# Substitutions in a nanobody against a phage PVL protein

The target is a phage PVL protein, or possibly one domain of it.

Target sequence: MVKIKTIKKMNLPELIQWGWDNEAIGRFEGDKGSLVLFDANSWVISNKFVCSEEFFEVEFEEEITEDTKIANLVQVYKEDNNTFVSAWTSDTIEEINALTKRNGCSSIAFYMLNDDLSMTLIWRNGEIVG

Starting nanobody, numbered sequentially along the chain: QVKLQESGGGLVQPGGSLRLSCASSVPLSSINNLGWYRQAPGKQRELVAGILAGVIPLYADSVKGRFTISRDDAKNTVFLQMNSLTTEDTAVYYCNAQQIRSGEFLHYWGQGTQVTVSS

Predicted complex (target, then binder):
């Protein structure tokens, strides 16, 4: 199953609740210089006092669906007997398929363009892959 | 309306090189996706190389390392440099431009230029 990374900003209470719920281990740096550590026993410590206005960025992994907004998609689609390739930014497979169908075309495949410029097949012939 | 004109095709021996050009009647910045396609006799038209989202080159596996797509925005022209040609590269090569305007897919093709690789 192909997964995508997303980022959410959390204040300290949100970070602690998330970390305990997910058994997080490691360090999280806030935007005001705090370093919050979760250890292997779910104990939490900070290197300094943390104010209520400090935020921490937490990276999530989630499974891709047709409704997932993806930064860069490469679409392979068909019009009559011709096959085309197109790129899309910050769109969902569902929105692109709706537009494609409205134009009398059909999608064959979608690839996600990764940060290293490699491509990962994520959808083929109507279904998310994997 | 986008008009595309290919040039640079011809007869070349195996191992030789050709450079195809595609002149556009509009600025390349107004085109969402640009590409070169080819059709050999008795075969379906296939993608050879594309420039996606204006900057990302994409190549068919059969031409990787031998062909290079590029663009010159000042001349409104897309190029395909073809090196180490083989007889299997013989085909009509077409330039394609895709525009997406107000939810409408607009496709434009050139007339094609013949490339023949033969001894």
């Amino acid at each position: 199953m192909v997964k995508i990374k997303t980022i959410k900003k959390m204040n300290l209470p949100e970070l602690i609740q998330w970390g305990w719920d997910n058994e997080a281990i490691g360090r999280f740096e806030g935007d005001k210089g705090s370093l919050v550590l979760f250890d292997a026993n779910s104990w939490v410590i900070s290197n300094k006092f943390v104010c209520s206005e400090e935020f921490f960025e937490v990276e999530f992994e989630e499974e891709i669906t047709e409704d997932t907004k993806i930064a860069n998609l490469v679409q392979v689609y068909k019009e009559d007997n011709n096959t085309f390739v197109s790129a899309w930014t910050s769109d969902t497979i569902e929105e692109i398929n709706a537009l494609t169908k409205r134009n009398g075309c059909s999608s064959i495949a979608f690839y996600m363009l990764n940060d290293d410029l490699s491509m990962t097949l994520i959808w083929r012939n109507g279904e998310i892959v994997g | 309306q986008v008009k595309l004109q290919e040039s640079g095709g011809g007869l070349v021996q195996p191992g030789g090189s050709l450079r195809l050009s595609c002149a556009s009647s509009v600025p390349l910045s107004s085109i969402n996706n640009l590409g070169w396609y080819r059709q050999a006799p008795g075969k379906q038209r296939e993608l050879v190389a594309g420039i996606l989202a204006g900057v990302i080159p994409l190549y068919a596996d059969s031409v990787k390392g031998r062909f290079t797509i590029s663009r010159d925005d000042a001349k409104n022209t897309v190029f395909l440099q073809m090196n180490s040609l083989t007889t299997e590269d013989t085909a009509v090569y077409y330039c394609n431009a895709q525009q997406i305007r107000s939810g409408e897919f607009l496709h434009y093709w050139g007339q094609g230029t013949q490339v023949t690789v033969s001894s």

No binding measurements enter this document; every structure and effect is predicted.

## Step 1: leucine 52 to isoleucine and glutamate 104 to arginine

Predicted affinity following leucine 52 to isoleucine (CDR2) and glutamate 104 to arginine (CDR3) turns out higher. The starting design cannot be placed reliably on the target, whereas the variant settles with Ile52 against the target's Val74, Val85 and Ala87, a nonpolar patch suited to a branched hydrocarbon. Binder Arg104 only grazes target Asn103. Neither substitution can be credited alone, and both enter the template, the best design so far.

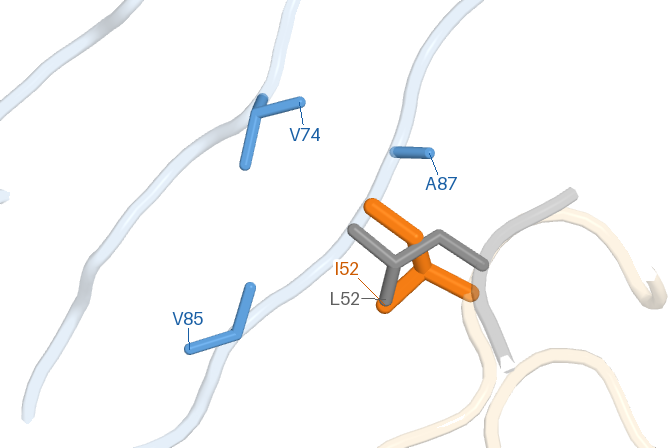
Leucine 52 to isoleucine beside target Val74, Val85 and Ala87, with the old side chain gray, the new one orange and target residues blue. Throughout, dashed lines are the polar contacts of just the one model drawn; the text counts only contacts that most of the models share.

## Step 2: glutamine 98 to proline

Where glutamine 98 to proline is made in CDR3, computed affinity falls sharply. Gln98 hydrogen-bonds to target Tyr77, while the proline variant has no dependable binding mode. Proline removes the side-chain amide and restricts the backbone, and either could be responsible. The template keeps Gln98.

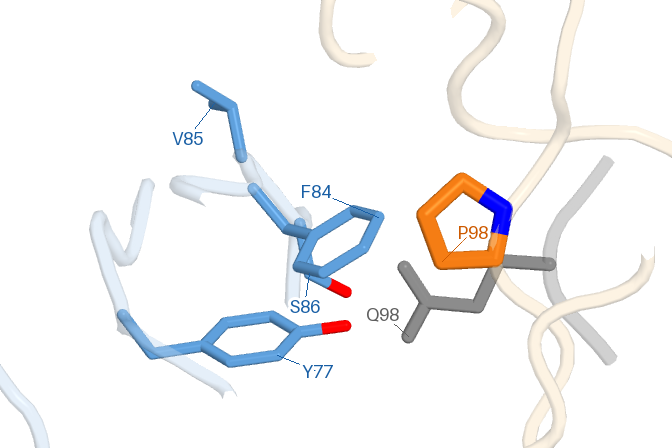
Glutamine 98 to proline near target Tyr77, Phe84, Val85 and Ser86.

## Step 3: glycine 103 to proline

After glycine 103 to proline in CDR3, the binder is predicted to hold the target far more loosely than the template does. Binder Gly103 makes a backbone hydrogen bond to Asn103 on a target helix; with proline, the binder's position becomes uncertain. The rigid ring, which also lacks a backbone NH, probably disrupts the geometry of this contact. Glycine stays.

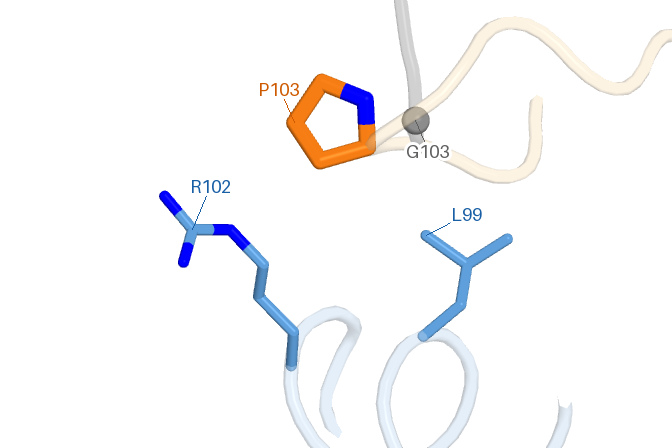
Glycine 103 to proline near target Leu99 and Arg102.

## Step 4: isoleucine 52 to threonine and asparagine 96 to arginine

Following isoleucine 52 to threonine and asparagine 96 to arginine, the modelled complex shows impaired binding. The smaller, more polar Thr52 keeps target Ala87 but loses Val74 and Val85. In CDR3, where Asn96 only brushes target Phe84, Arg96 rests against that ring and hydrogen-bonds to target Tyr77. Binder Ile56 gains contact with target Leu117, and a hydrogen bond to target Ser86 passes from binder Asn33 to Gln98. Lost nonpolar contact may outweigh the gains, though the substitutions are not separated. Neither is kept.

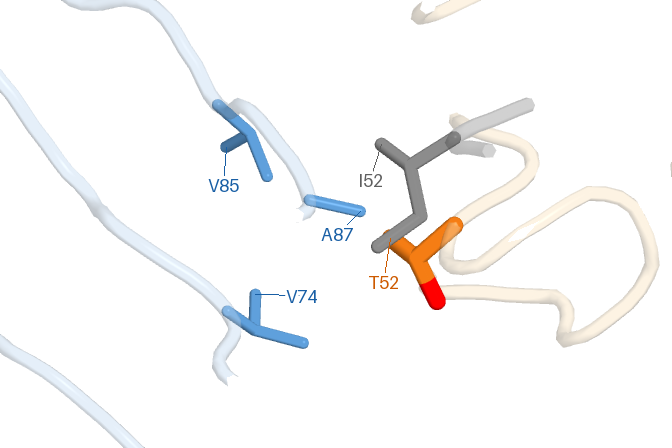
Isoleucine 52 to threonine beside target Val74, Val85 and Ala87.

## Step 5: isoleucine 56 to arginine

Against the template, isoleucine 56 to arginine in CDR2 likely ties on predicted binding. Ile56 lies against target Leu113; the longer arginine instead reaches Leu117 and Met119 and hydrogen-bonds to the Leu117 backbone. Binder Gln98 gains a bond to target Ser86, while binder Ile52 loses target Ala87. The exchanges appear to cancel, and Ile56 remains.

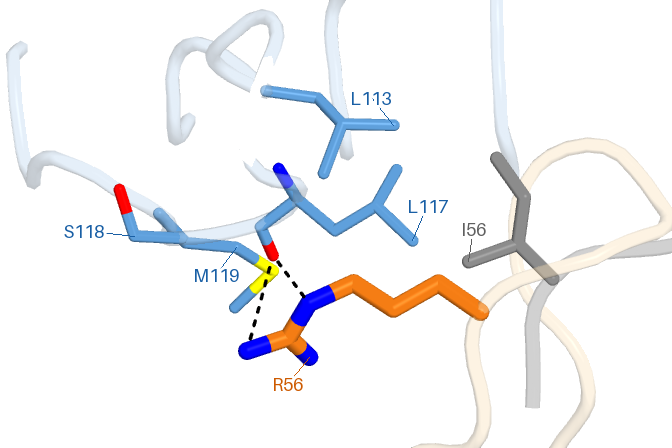
Isoleucine 56 to arginine near target Leu113, Leu117, Ser118 and Met119.

## Step 6: histidine 107 to serine

Predicted binding with histidine 107 to serine in CDR3 worsens greatly. His107 both hydrogen-bonds to target Tyr77 and lies against target Phe84, and the serine variant yields no reliable complex. Serine is polar but probably too short to replace a ring that serves both roles. Histidine is retained.

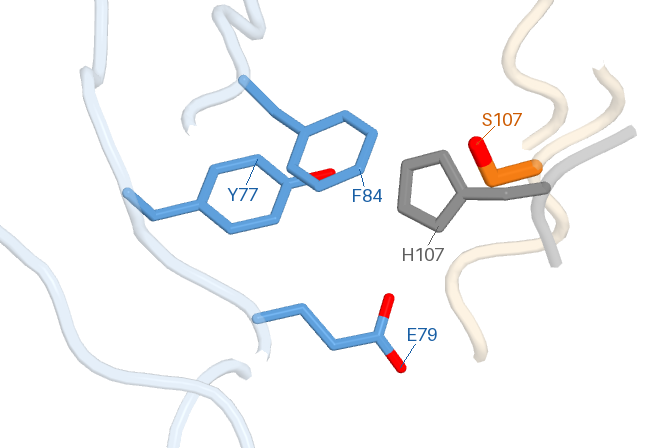
Histidine 107 to serine near target Tyr77, Glu79 and Phe84.

## Step 7: alanine 53 to leucine

Computed affinity following alanine 53 to leucine in CDR2 turns out higher. Alanine scarcely reaches target Ala87, whereas leucine sits against both Ala87 and Asn72. The larger side chain plausibly buries more surface beside the patch already covered by binder Ile52. Leu53 joins the template.

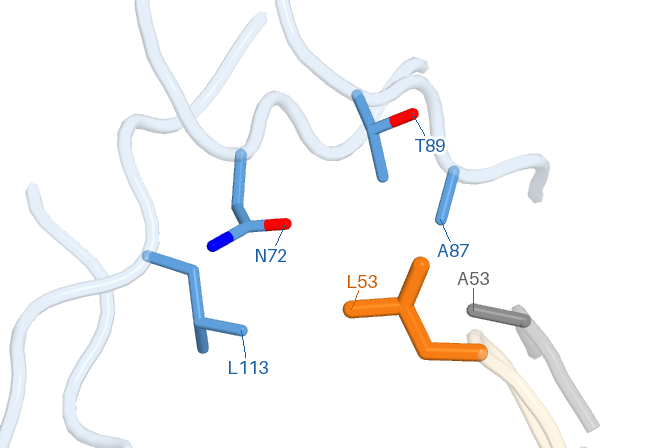
Alanine 53 to leucine near target Asn72, Ala87, Thr89 and Leu113.

## Step 8: isoleucine 100 to proline

Where isoleucine 100 to proline is made in CDR3, predicted affinity drops steeply. Binder Ile100 leans on the broad indole ring of target Trp88, and the variant cannot be positioned with confidence. Lost hydrophobic contact, a distorted loop or both could account for this. Ile100 stays.

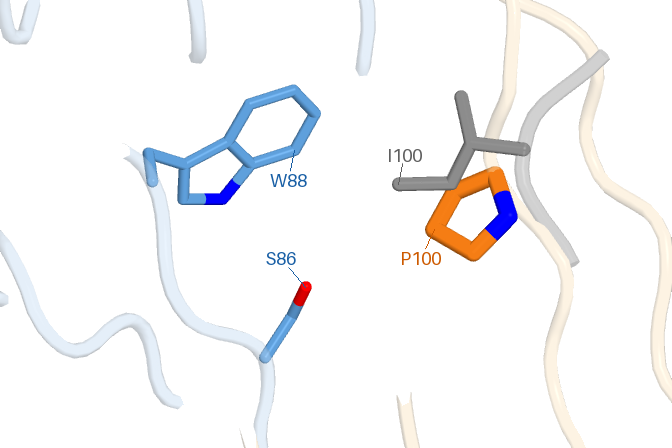
Isoleucine 100 to proline near target Ser86 and Trp88, with the variant laid onto the earlier design's pose.

## Step 9: histidine 107 to proline

After histidine 107 to proline, the binder is expected to hold the target much more loosely than the template does. His107 here contacts both target rings, Tyr77 and Phe84, and hydrogen-bonds to the tyrosine. As with serine, no trustworthy arrangement emerges, suggesting that loss of the imidazole matters beyond any backbone strain from proline. The template is unchanged.

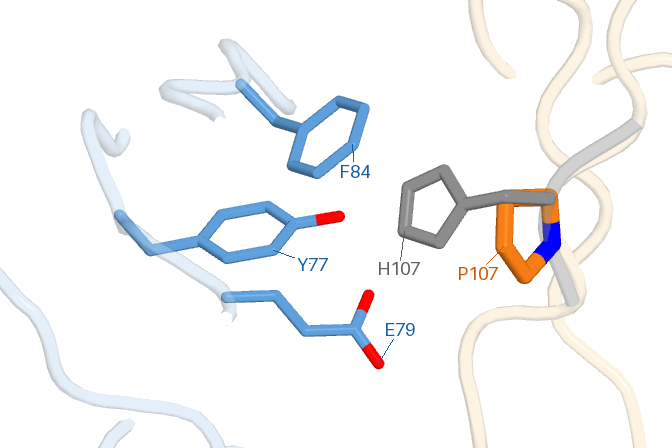
Histidine 107 to proline near target Tyr77, Glu79 and Phe84, with the variant superimposed on the earlier design's pose.

## Step 10: glycine 103 to tyrosine

Following glycine 103 to tyrosine, the complex shows impaired predicted binding. Tyrosine preserves the backbone hydrogen bond to target Asn103 and adds contact with target Leu99, so the contacts do not explain the decline. Together with the proline result, it may indicate a loop position intolerant of bulk or rigidity. Glycine remains.

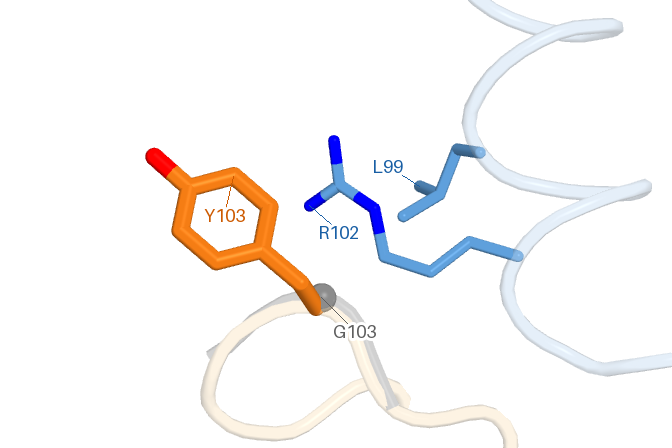
Glycine 103 to tyrosine near target Leu99 and Arg102.

## Step 11: asparagine 33 to glutamate

Against the template, asparagine 33 to glutamate in CDR1 likely wins on predicted binding. Asn33 touches and hydrogen-bonds to target Ser86. Glutamate keeps the touch but bonds instead to the backbone of target Ala87, and framework Arg45 gains a hydrogen bond to target Asn82. The longer side chain, with a carboxylate well suited to accepting a backbone NH, may seat the binder better along this strand. Glu33 is carried forward.

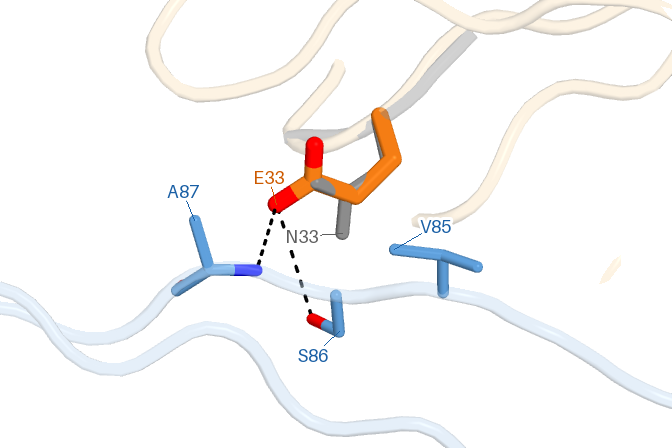
Asparagine 33 to glutamate beside target Val85, Ser86 and Ala87.

## Step 12: isoleucine 56 to valine

Modelled binding with isoleucine 56 to valine holds. In the current template, Ile56 only skims target Leu113 and Leu117, and the shorter valine skims Leu117 alone. With arginine also neutral, this position appears peripheral. Isoleucine is kept.

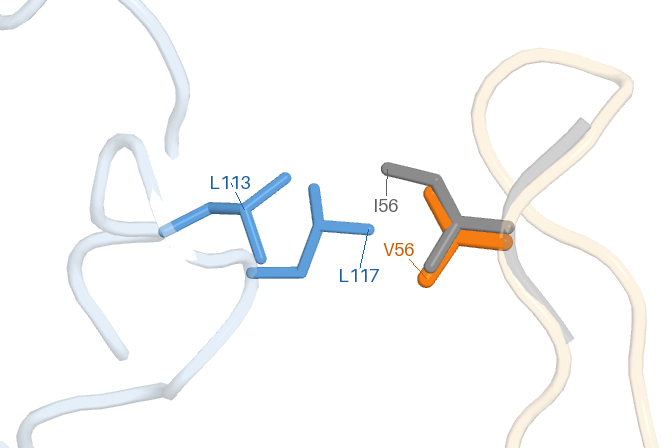
Isoleucine 56 to valine near target Leu113 and Leu117.

## Step 13: leucine 58 to isoleucine

Predicted affinity following leucine 58 to isoleucine in CDR2 turns out essentially unchanged. Leucine lightly touches target Val85 and Met119; isoleucine sits more firmly on Val85 alone, while framework Gln44 loses target Asn81. The two isomers seem to serve about equally, and Leu58 stays.

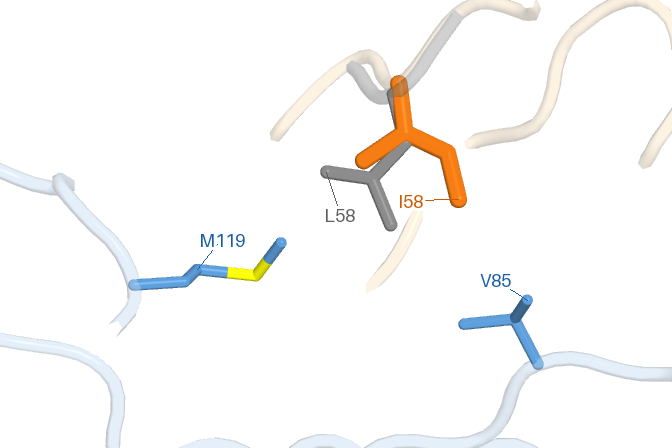
Leucine 58 to isoleucine near target Val85 and Met119.

## Step 14: asparagine 96 to glutamine and glycine 103 to serine

Where asparagine 96 to glutamine and glycine 103 to serine are made together, computed affinity is roughly preserved. Gln96 makes fuller contact with target Phe84 than asparagine does, but framework Tyr37 loses its packing against that ring and Gln44 loses target Asn81. Binder Ser103 keeps the backbone bond to target Asn103. A small side chain thus seems tolerable there, although opposing effects could be hidden in the pair. Neither substitution is adopted.

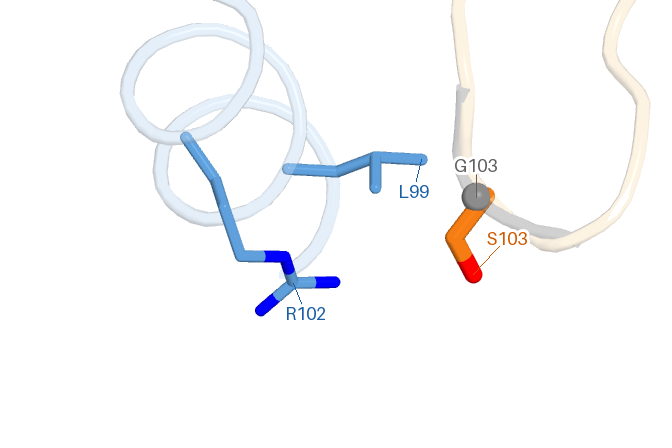
Glycine 103 to serine near target Leu99 and Arg102.

## Step 15: phenylalanine 105 to histidine

After phenylalanine 105 to histidine in CDR3, the binder is predicted to grip the target far more loosely than the template does. Binder Phe105 bridges the target's strand residues Tyr77 and Trp88 and helix residues Leu99, Thr100 and Asn103, with a backbone hydrogen bond to the last. Histidine retains only Tyr77 and Trp88. Binder Tyr37 and Arg45 also lose their bonds to target Thr83 and Asn82, and Ile52 loses target Ala87. The smaller, polar ring probably fills this largely hydrophobic site poorly, unsettling the wider interface. Phe105 is retained.

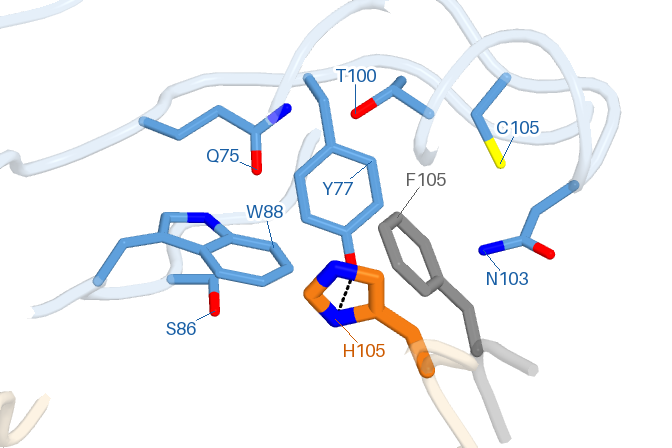
Phenylalanine 105 to histidine among target Tyr77, Trp88, Thr100 and Asn103.

## Step 16: glutamate 33 to glutamine and glutamine 98 to leucine

Following glutamate 33 to glutamine and glutamine 98 to leucine, the modelled complex shows impaired binding. Gln33 loses the bond to the target's Ala87 backbone and only brushes Val85, Ser86 and Ala87. Gln98 in the template rests on target Phe84 and hydrogen-bonds to Tyr77 and the Val85 backbone; leucine, with no polar group, merely grazes Tyr77 and Ser86. Framework Gln44 and Arg45 also lose target Asn81 and Asn82. Lost hydrogen bonds are a plausible cause, but each substitution's share is unknown. Neither is kept.

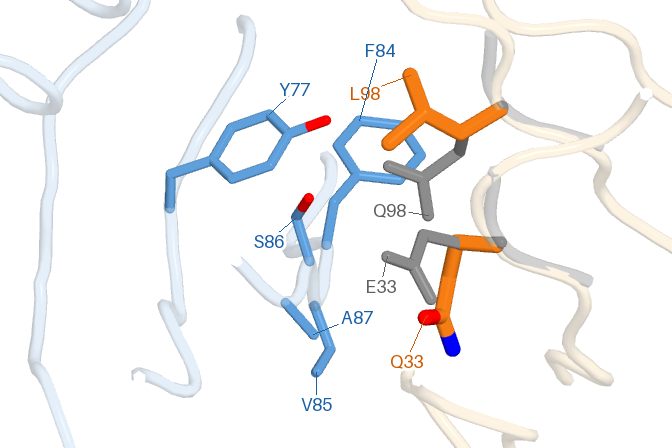
Glutamate 33 to glutamine and glutamine 98 to leucine along target Tyr77, Phe84, Val85, Ser86 and Ala87.

## Step 17: isoleucine 31 to phenylalanine

Against the template, isoleucine 31 to phenylalanine in CDR1 likely ties on predicted binding. Neither side chain makes lasting contact with the target, so the added bulk presumably has nothing to engage. Ile31 remains.

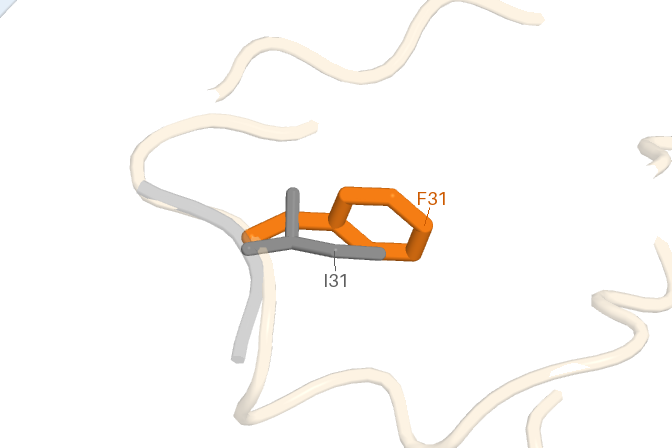
Isoleucine 31 to phenylalanine, with no target residue close enough to be drawn.

## The final design and what the predictions favor

The best design is the template from step 11, carrying Glu33, Ile52, Leu53 and Arg104. Its predicted binding is far better than that of the starting design, with moderate confidence in the interface.

Final sequence: QVKLQESGGGLVQPGGSLRLSCASSVPLSSINELGWYRQAPGKQRELVAGIILGVIPLYADSVKGRFTISRDDAKNTVFLQMNSLTTEDTAVYYCNAQQIRSGRFLHYWGQGTQVTVSS

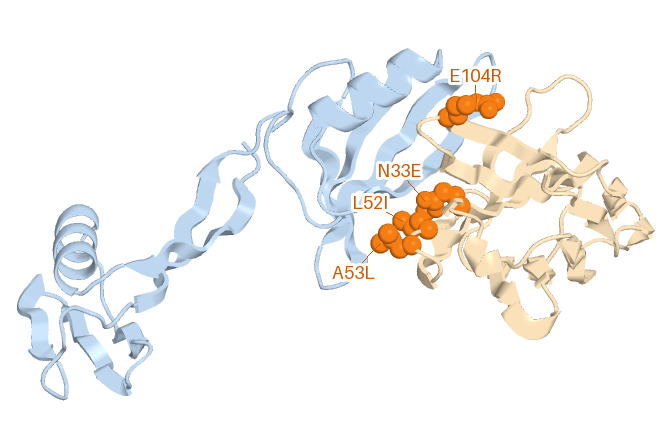
The whole final complex, with the target pale blue, the binder pale orange and side chains that differ from the start as orange spheres.

The predictions favor a binder that covers the target's strand from Thr83 to Trp88, the nearby Tyr77 and the helix bearing Asn103. In CDR3, they favor a large nonpolar ring at position 105 between strands and helix, histidine at 107 against target Tyr77 and Phe84, a hydrogen-bonding glutamine at 98, isoleucine at 100 against target Trp88, and a small residue at 103.

Outside CDR3, they favor aliphatic side chains at binder positions 52 and 53 over target Val74 and Ala87, and glutamate at 33 reaching the Ala87 backbone. Framework Tyr37, Gln44, Arg45, Leu47 and Trp109 line the target from Asn81 to Val85, although their roles are untested by substitution. The changes tried at binder positions 31, 56 and 58 make little predicted difference.

The predictions disfavor proline at binder positions 98, 100, 103 and 107, bulk at 103, serine at 107 and a polar ring at 105. Less certainly, because these changes come in pairs, they also argue against a small polar residue at 52 and against giving up the hydrogen bonds from 33 and 98.